The target is the cellobiose-specific IIB component of a PTS system from Clostridiaceae.

Target sequence: MINIVLFCSTGLSTTLLVKKMEQAAKKKDLMIQVASYPESAMKKYIKEADVVLVGPQVRHALLEIKEVCDAHKVPLEAISTRDYGSMDGEKILSQALRLFSLHHPVEVSEDLQ

Starting antibody Fv, with the heavy and light chains each numbered sequentially: VH: EVQLVQSGAEVKKPGESLKISCKGSGYDSGLRAIGWVRQMPGKGLEWMGIIWIYIGYKRYSPSFQGQVTISADKSITTAYLQWSSLKASDTAMYYCARASLSYSGAYPYWGQGTLVTVSS VL: DIVMTQTPLSSPVTLGQPASISCRSSQSLLTIIGENLLSWLQQRPGQPPRLLIYKASNRASGVPDRFSGSGAGTDFTLKISRVEAEDVGVYYCMQSVTLIFTFGGGTKVEIK

Co-folded model of the target and the binder:
């Protein structure tokens, strides 16, 4: 499973976003799990993540989250205010998967160089 | 119902190349996440690797990295396992299996197996 | 890689009696959403593997209720409440928590 961790503000908006990302993954049978946590839990959940996304409301902690992500070699990106505000679960899932692919590249045989 | 149909048994000599196939058929036959599993004669199951066709990602077991190539052709719902130069130690049964998010990454669908025999 | 250790290696069982198979992982199989991603496979003689149990305790479609899974974290058990002749075969645990899946070594169930 690809483990996607979100650090967003708590509330109904974050719960809905997670559900929309899960729905998008189910449509395409993508082997992912998504969960959202407060940034105060970052040390526990970053080490279990393959990819981290940060919501607009948590941007003030971005440098601290990045420091912990770097220590665990976990890629990190911020979610745009537009994508978060529209609850675009498909686009935010695609963002996570692109970030994952950049930092966990497809293994290539020696013959393809 | 999803069915995975594998290509037929192969008898090869050391140093030859080989490409075996796993074709999805039936209702909802899309190849989303196809894993390959080796079983040497009288031995257990060994996970070789997986391809996530939608995102173009594949991962190999460290034991099989550089030994085989996993690929797919989405247009004909077919996954492939390929050797550039077979060894006698490649003699085994090879299964394909489709992982499913509904089963939390378990393998609910298995091919019938392809027996590969490599001998002088 | 997560190492999966099964015990026993062989389990001869009298027809109609229970069987119990253990699987231990080198790391916790608990995910970020609190699920244990441990599955059990059955391989009957001359057949491909068949999914029995997923998420440690959920039976796959068409699996008889005499099969049950339990456990969490690093310790898991498959139980067959009353072994039938068709249950002869090799049973494997498998983890799907990480990007590299691993199998247990297998447990052979036989009628004695």
């Amino acid at each position: 499973m690809i483990n996607i961790v979100l650090f967003c503000s708590t509330g109904l908006s974050t719960t809905l976003l997670v559900k929309k990302m899960e729905q998008a993954a189910k449509k395409k049978d993508l082997m992912i799990q998504v969960a959202s946590y407060p940034e105060s839990a970052m040390k526990k959940y970053i080490k279990e993540a393959d990819v981290v996304l940060v919501g607009p409301q948590v941007r003030h902690a971005l440098l601290e989250i990045k420091e912990v992500c770097d220590a665990h070699k976990v890629p990190l990106e911020a979610i745009s205010t537009r994508d978060y505000g529209s609850m675009d679960g498909e686009k935010i899932l695609s963002q996570a998967l692109r970030l994952f692919s950049l930092h966990h590249p497809v293994e290539v045989s020696e013959d393809l160089q | 119902e999803v069915q995975l149909v594998q290509s037929g048994a192969e008898v090869k000599k050391p140093g030859e190349s080989l490409k075996i196939s796993c074709k999805g058929s039936g209702y909802d036959s899309g190849l989303r996440a196809i894993g390959w599993v080796r079983q040497m004669p009288g031995k257990g199951l060994e996970w070789m690797g997986i391809i996530w066709i939608y995102i173009g990602y594949k991962r190999y077991s460290p034991s099989f990295q550089g030994q085989v190539t996993i690929s797919a052709d989405k247009s004909i719902t077919t996954a492939y396992l390929q050797w550039s130069s077979l060894k006698a130690s490649d003699t085994a049964m090879y299964y394909c299996a489709r992982a499913s998010l509904s089963y939390s990454g378990a393998y609910p669908y298995w091919g019938q197996g392809t027996l590969v025999t490599v001998s002088s | 890689d997560i190492v999966m250790t099964q015990t026993p290696l062989s389990s001869p069982v009298t027809l109609g009696q229970p069987a119990s198979i253990s699987c231990r992982s080198s790391q916790s199989l608990l995910t970020i959403i609190g699920e244990n991603l441990l599955s059990w496979l059955q391989q009957r003689p001359g057949q491909p593997p068949r999914l029995l149990i997923y998420k440690a305790s959920n039976r796959a479609s068409g699996v008889p209720d005499r099969f049950s899974g339990s456990g969490a974290g690093t310790d898991f058990t498959l139980k067959i409440s009353r072994v039938e002749a068709e249950d002869v075969g090799v049973y494997y645990c498998m983890q799907s928590v990480t990007l590299i899946f691993t199998f247990g070594g297998g447990t052979k169930v036989e009628i004695k």

All structures and binding outcomes described here are predictions, with no experimental measurements behind them.

## Step 1: light T31→L

Light T31, in CDR-L1, lay against target Q33 and hydrogen-bonded to it. With leucine in its place, predicted affinity fell sharply, and the starting design remained the baseline, the best design so far. The complex could not be modelled reliably, so there were no new contacts to interpret. Leucine is larger than threonine and has no hydroxyl, which suggests crowding, loss of the hydrogen bond, or both.

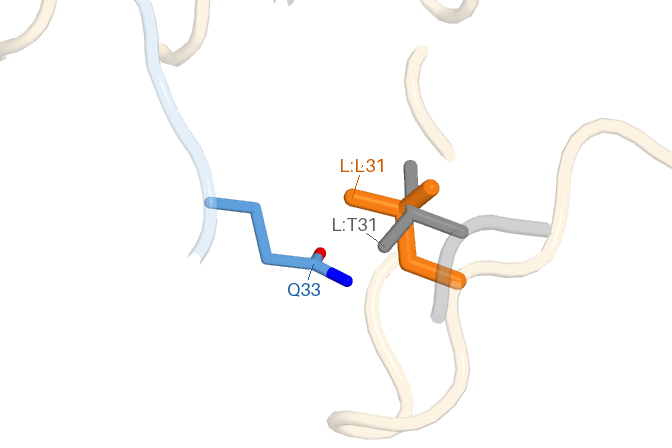
Light T31→L beside target Q33, with the old side chain in gray, the new one in orange and the target in blue. Here and below, any dashes link polar atoms that lie close in one sampled model; the text counts only contacts that most of the models share.

## Step 2: light I33→N

Two residues along the same loop, light I33 also rested against target Q33. Asparagine here ranked about level with the baseline and was not kept. It preserved the Q33 contact, while the backbones of light V97 and T98 gained hydrogen bonds to target N3 and M1, respectively, and heavy Y57 lost contact with target V106. The position apparently did not require a hydrophobic side chain.

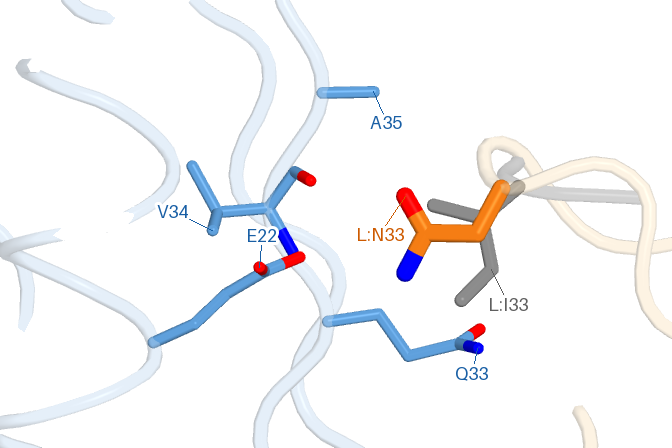
Light I33→N with target E22, Q33, V34 and A35.

## Step 3: heavy W52→M

In CDR-H2, heavy W52 sat against target M31. The methionine variant scored above the baseline and replaced it. The new side chain kept target M31 and also reached target I2. A flexible, nonpolar chain probably fitted this hydrophobic patch more easily than a broad, rigid indole.

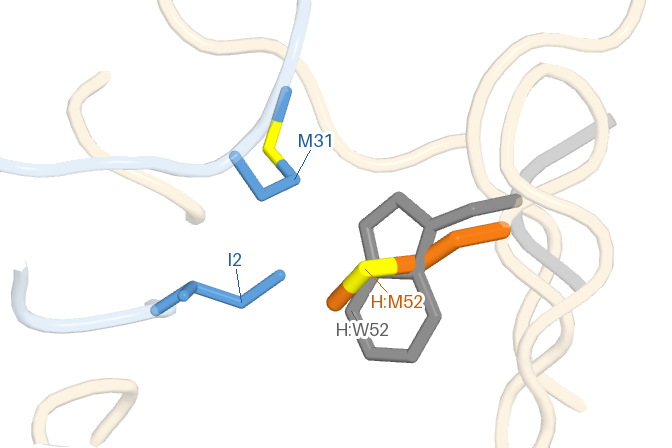
Heavy W52→M with target I2 and M31.

## Step 4: heavy S102→R

Heavy S102, in CDR-H3, only grazed target D29. Substituting arginine left predicted affinity essentially unchanged, and serine stayed. The arginine remained just as peripheral and formed no salt bridge with the aspartate. Despite small contact shifts elsewhere, the added charge seems to have had little to act on.

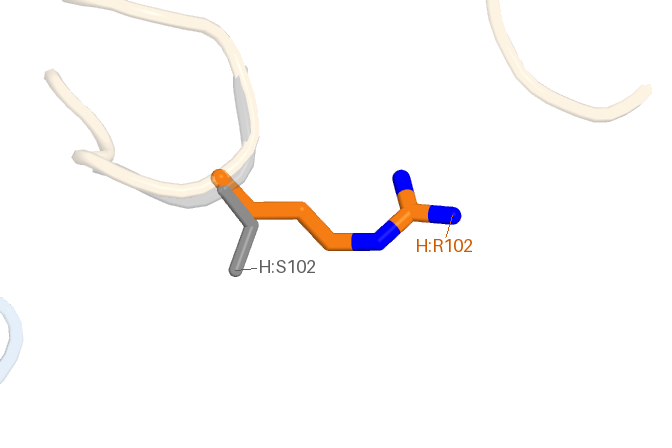
Heavy S102→R, with no target residue near enough to be drawn.

## Step 5: heavy S104→I

Further along CDR-H3, heavy S104 made marginal contact with target M1. Isoleucine ranked lower and was dropped. It merely brushed target M1 and Q33, and although light I32 gained contacts, heavy Y54 and L101 both lost theirs with target L30. A bulky, branched residue may have disturbed the loop without burying much surface of its own.

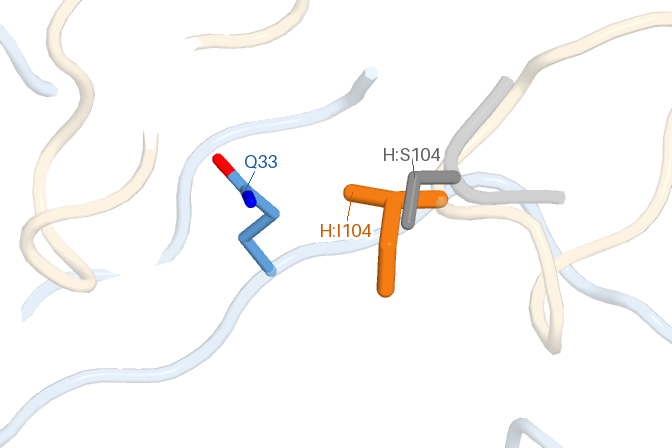
Heavy S104→I near target Q33.

## Step 6: heavy Y57→Q

The ring of heavy Y57, in CDR-H2, lay against target F100 and V106. Glutamine came out roughly even in the prediction, so tyrosine was retained. The amide hydrogen-bonded to target S101, and the side chain still touched target V106, while heavy R59 picked up the contact with target F100. This looked like an even exchange of aromatic packing for a polar interaction.

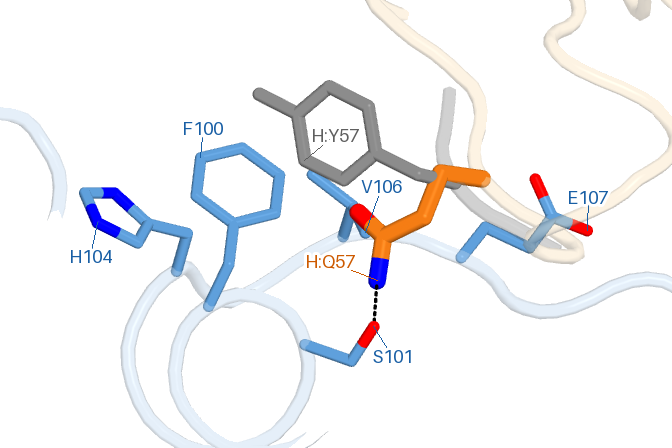
Heavy Y57→Q with target F100, S101, H104, V106 and E107.

## Step 7: heavy R32→K

Heavy R32, in CDR-H1, touched target D29 and donated a hydrogen bond to the backbone of target K28. The lysine variant scored about the same as the baseline and was not carried forward. It kept the D29 contact but lost the hydrogen bond, suggesting that this bond contributed little.

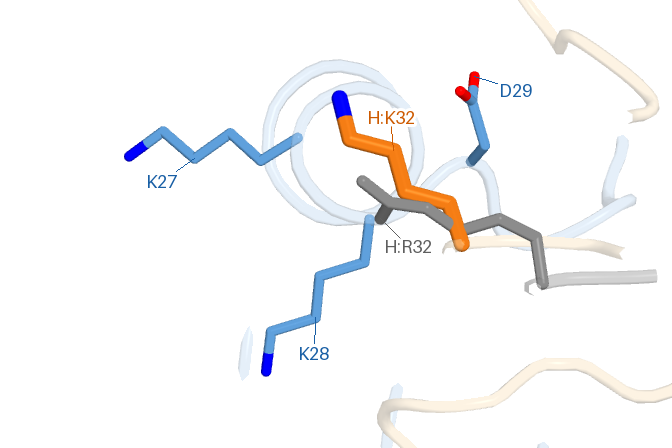
Heavy R32→K beside target K27, K28 and D29.

## Step 8: heavy M52→I

Heavy M52, which spanned target I2 and M31, was changed to isoleucine. The ranking hardly moved, and methionine stayed. Isoleucine made only glancing contact with target I2, but light F101 now reached target M31 and light L37 reached target M1. Neighboring residues may have compensated for the shorter side chain. Taken with step 3, this suggests that shedding the tryptophan's bulk mattered more than methionine's particular contacts.

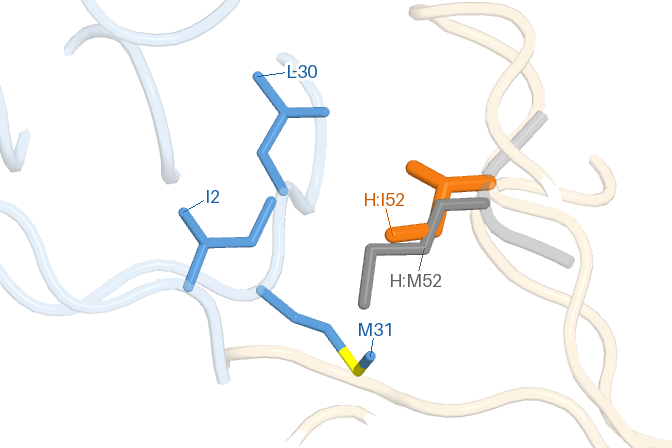
Heavy M52→I with target I2, L30 and M31.

## Step 9: light T31→S

Light T31 still touched and hydrogen-bonded to target Q33. With serine, predicted affinity rose, and this variant became the baseline, carrying heavy M52 with it. Serine kept the hydrogen bond without the additional packing, and the adjacent light I32 gained contact with target V34. The lost links from heavy R32 to target K28 and from heavy L101 to target M31 did not cancel the gain. Considering the leucine result too, the site seemed to prefer a hydroxyl on a small side chain, perhaps because that let the loop settle against the target strand.

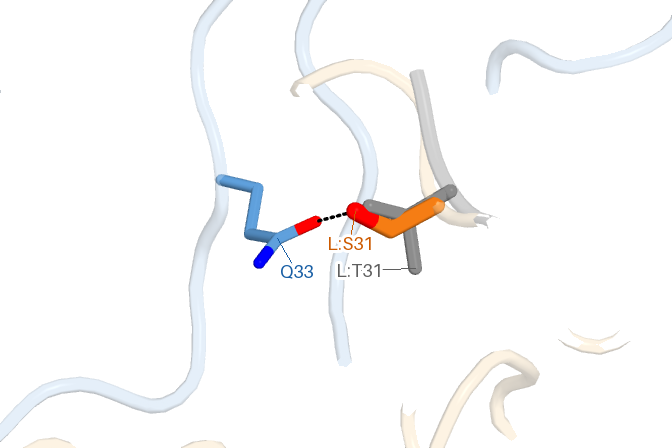
Light T31→S beside target Q33.

## Step 10: light I32→R

Light I32, in CDR-L1, lay across the target's strands at N3, Q33, V34 and A35, with its backbone hydrogen-bonded to target Y37. Arginine scored far below the baseline and was discarded. It formed a salt bridge with target E48 and new hydrogen bonds, but gave up target V34, A35 and Y37. The hydrogen bonds from light E35 to target Q33 and from light S96 to target M1 also disappeared. The ion pair probably could not repay the loss of a compact hydrophobic anchor and the interactions around it.

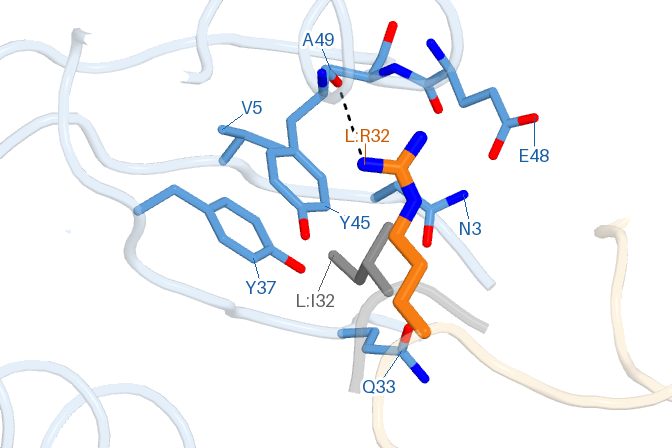
Light I32→R among target N3, V5, Q33, Y37 and E48.

## Step 11: heavy G105→W + light S31→Q

Heavy G105, in CDR-H3, skimmed target M1 and M31, while light S31 held its hydrogen bond to target Q33. With tryptophan and glutamine in these respective positions, the design came out far behind in the prediction, and neither substitution was kept. No dependable binding geometry emerged. Both substitutions enlarged small residues next to the target, so crowding is plausible, but the loss cannot be assigned to either alone.

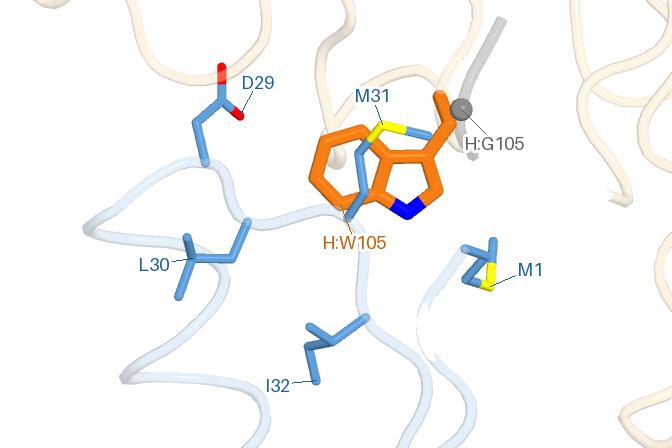
Heavy G105→W with target M1, D29, L30, M31 and I32.

## Step 12: light I33→P

Light I33, still in contact with target Q33, was replaced by proline. Predicted affinity fell, and the baseline stood. Proline also touched target Q33, but light E35 lost its hydrogen bond to that residue, and heavy K58 lost a salt bridge to target E107. Proline's constrained backbone may have altered the shape of CDR-L1 and the way the antibody sat on the target.

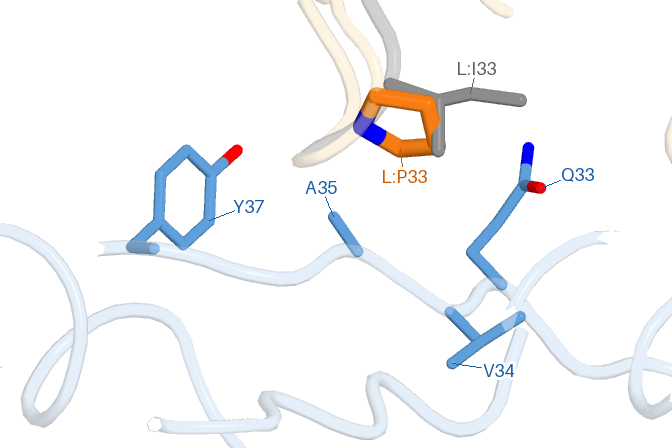
Light I33→P with target Q33, V34, A35 and Y37.

## Step 13: light I33→F

The same light-chain isoleucine beside target Q33 was changed to phenylalanine. This variant ranked much worse than the baseline and was set aside. The ring maintained the Q33 contact, and the salt bridge from heavy K58 to target E107 was again absent. These contacts do not explain so large a fall. Since asparagine had been tolerated, the ring's size is a possible cause.

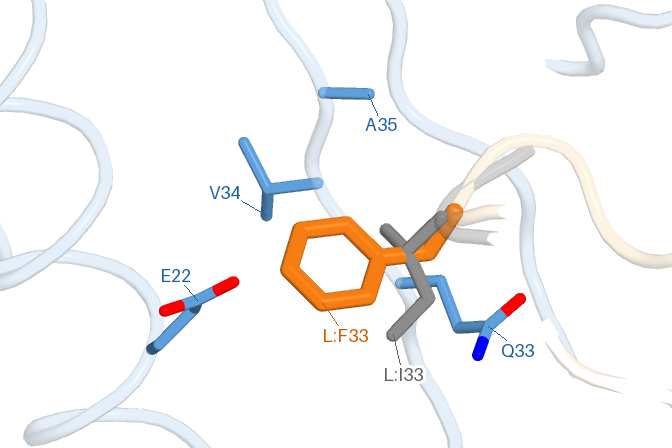
Light I33→F with target E22, Q33, V34 and A35.

## Step 14: heavy Y57→I + heavy S104→G

In this baseline, heavy Y57 touched target F100 and H104, and heavy S104 lay at the edge of contact with target M1. With isoleucine and glycine in their places, the design came out ahead in the prediction and became the baseline.

Heavy I57 nestled against target I2, L97 and F100, while heavy G104 stayed peripheral. Heavy M52 and I55 gained contact with target L30, and heavy A33 with target M31. Closer hydrophobic packing by CDR-H2 is an attractive explanation, but glycine may also have eased CDR-H3 at a position where isoleucine had been unfavorable. Neither substitution was tested alone, so the credit belongs to the pair.

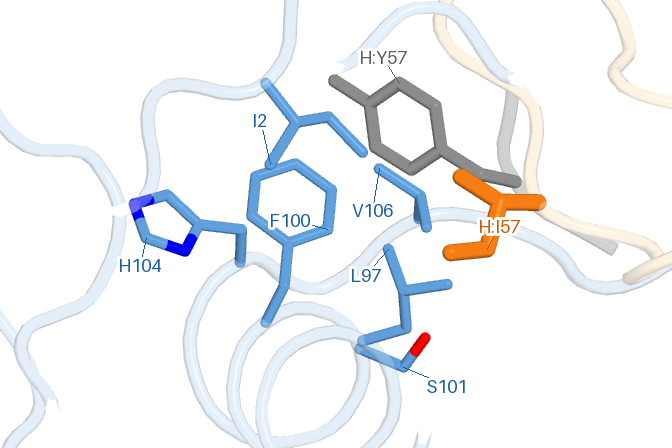
Heavy Y57→I with target I2, L97, F100 and H104.

## Step 15: heavy G56→D

Heavy G56, in CDR-H2, lay loosely alongside target E107, V108, S109 and L112. Aspartate made no appreciable difference to the ranking, and glycine was retained. The new side chain found no consistent partner on the target, which probably explains its small effect. A new contact between light I32 and target V5 brought no evident benefit.

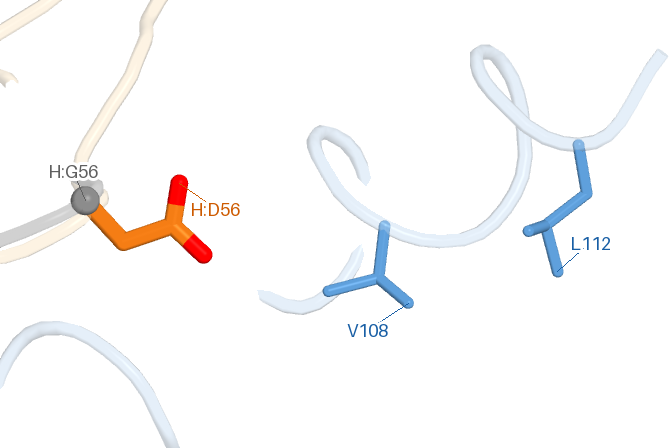
Heavy G56→D near target V108 and L112.

## The resulting design and the target's preferences

The best design was the one from step 14, which ranked far higher than the start in the prediction. It carried heavy W52→M + heavy Y57→I + heavy S104→G + light T31→S, and its interface was modelled with confidence.

Final sequence: VH: EVQLVQSGAEVKKPGESLKISCKGSGYDSGLRAIGWVRQMPGKGLEWMGIIMIYIGIKRYSPSFQGQVTISADKSITTAYLQWSSLKASDTAMYYCARASLSYGGAYPYWGQGTLVTVSS VL: DIVMTQTPLSSPVTLGQPASISCRSSQSLLSIIGENLLSWLQQRPGQPPRLLIYKASNRASGVPDRFSGSGAGTDFTLKISRVEAEDVGVYYCMQSVTLIFTFGGGTKVEIK

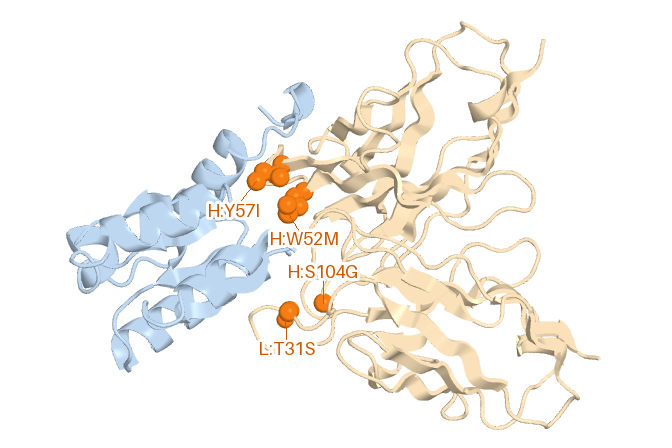
The final complex, with the target in pale blue, the antibody in pale orange and the side chains that differ from the start as orange spheres.

On the heavy chain, the predictions favored medium-sized, nonpolar side chains against the hydrophobic surface formed by target I2, L30, M31, L97 and F100. Heavy M52, I55 and I57 covered this surface, although I57 was assessed only together with G104. Heavy L101 extended the packing toward target M1 and A25 and made a backbone hydrogen bond to target D29, while heavy K58 paired with target E107. Those two positions were never varied, so their roles rest on modelled contacts alone.

On the light chain, the predictions favored a close fit along the target strand around Q33: a small hydroxyl-bearing residue at light 31, a hydrophobic isoleucine at light 32, and a modestly sized residue, either isoleucine or asparagine, at light 33. Light E35 also hydrogen-bonded to target Q33, and the backbone of light S96 through L99 held target M1 and N3.

The predictions disfavored leucine at light 31, arginine at light 32, proline or phenylalanine at light 33, tryptophan at heavy 52 and isoleucine at heavy 104. New charges at the rim, at heavy 56 or 102, gained nothing. Overall, they rewarded a compact CDR-L1 and well-fitted hydrophobic contacts over added bulk or charge.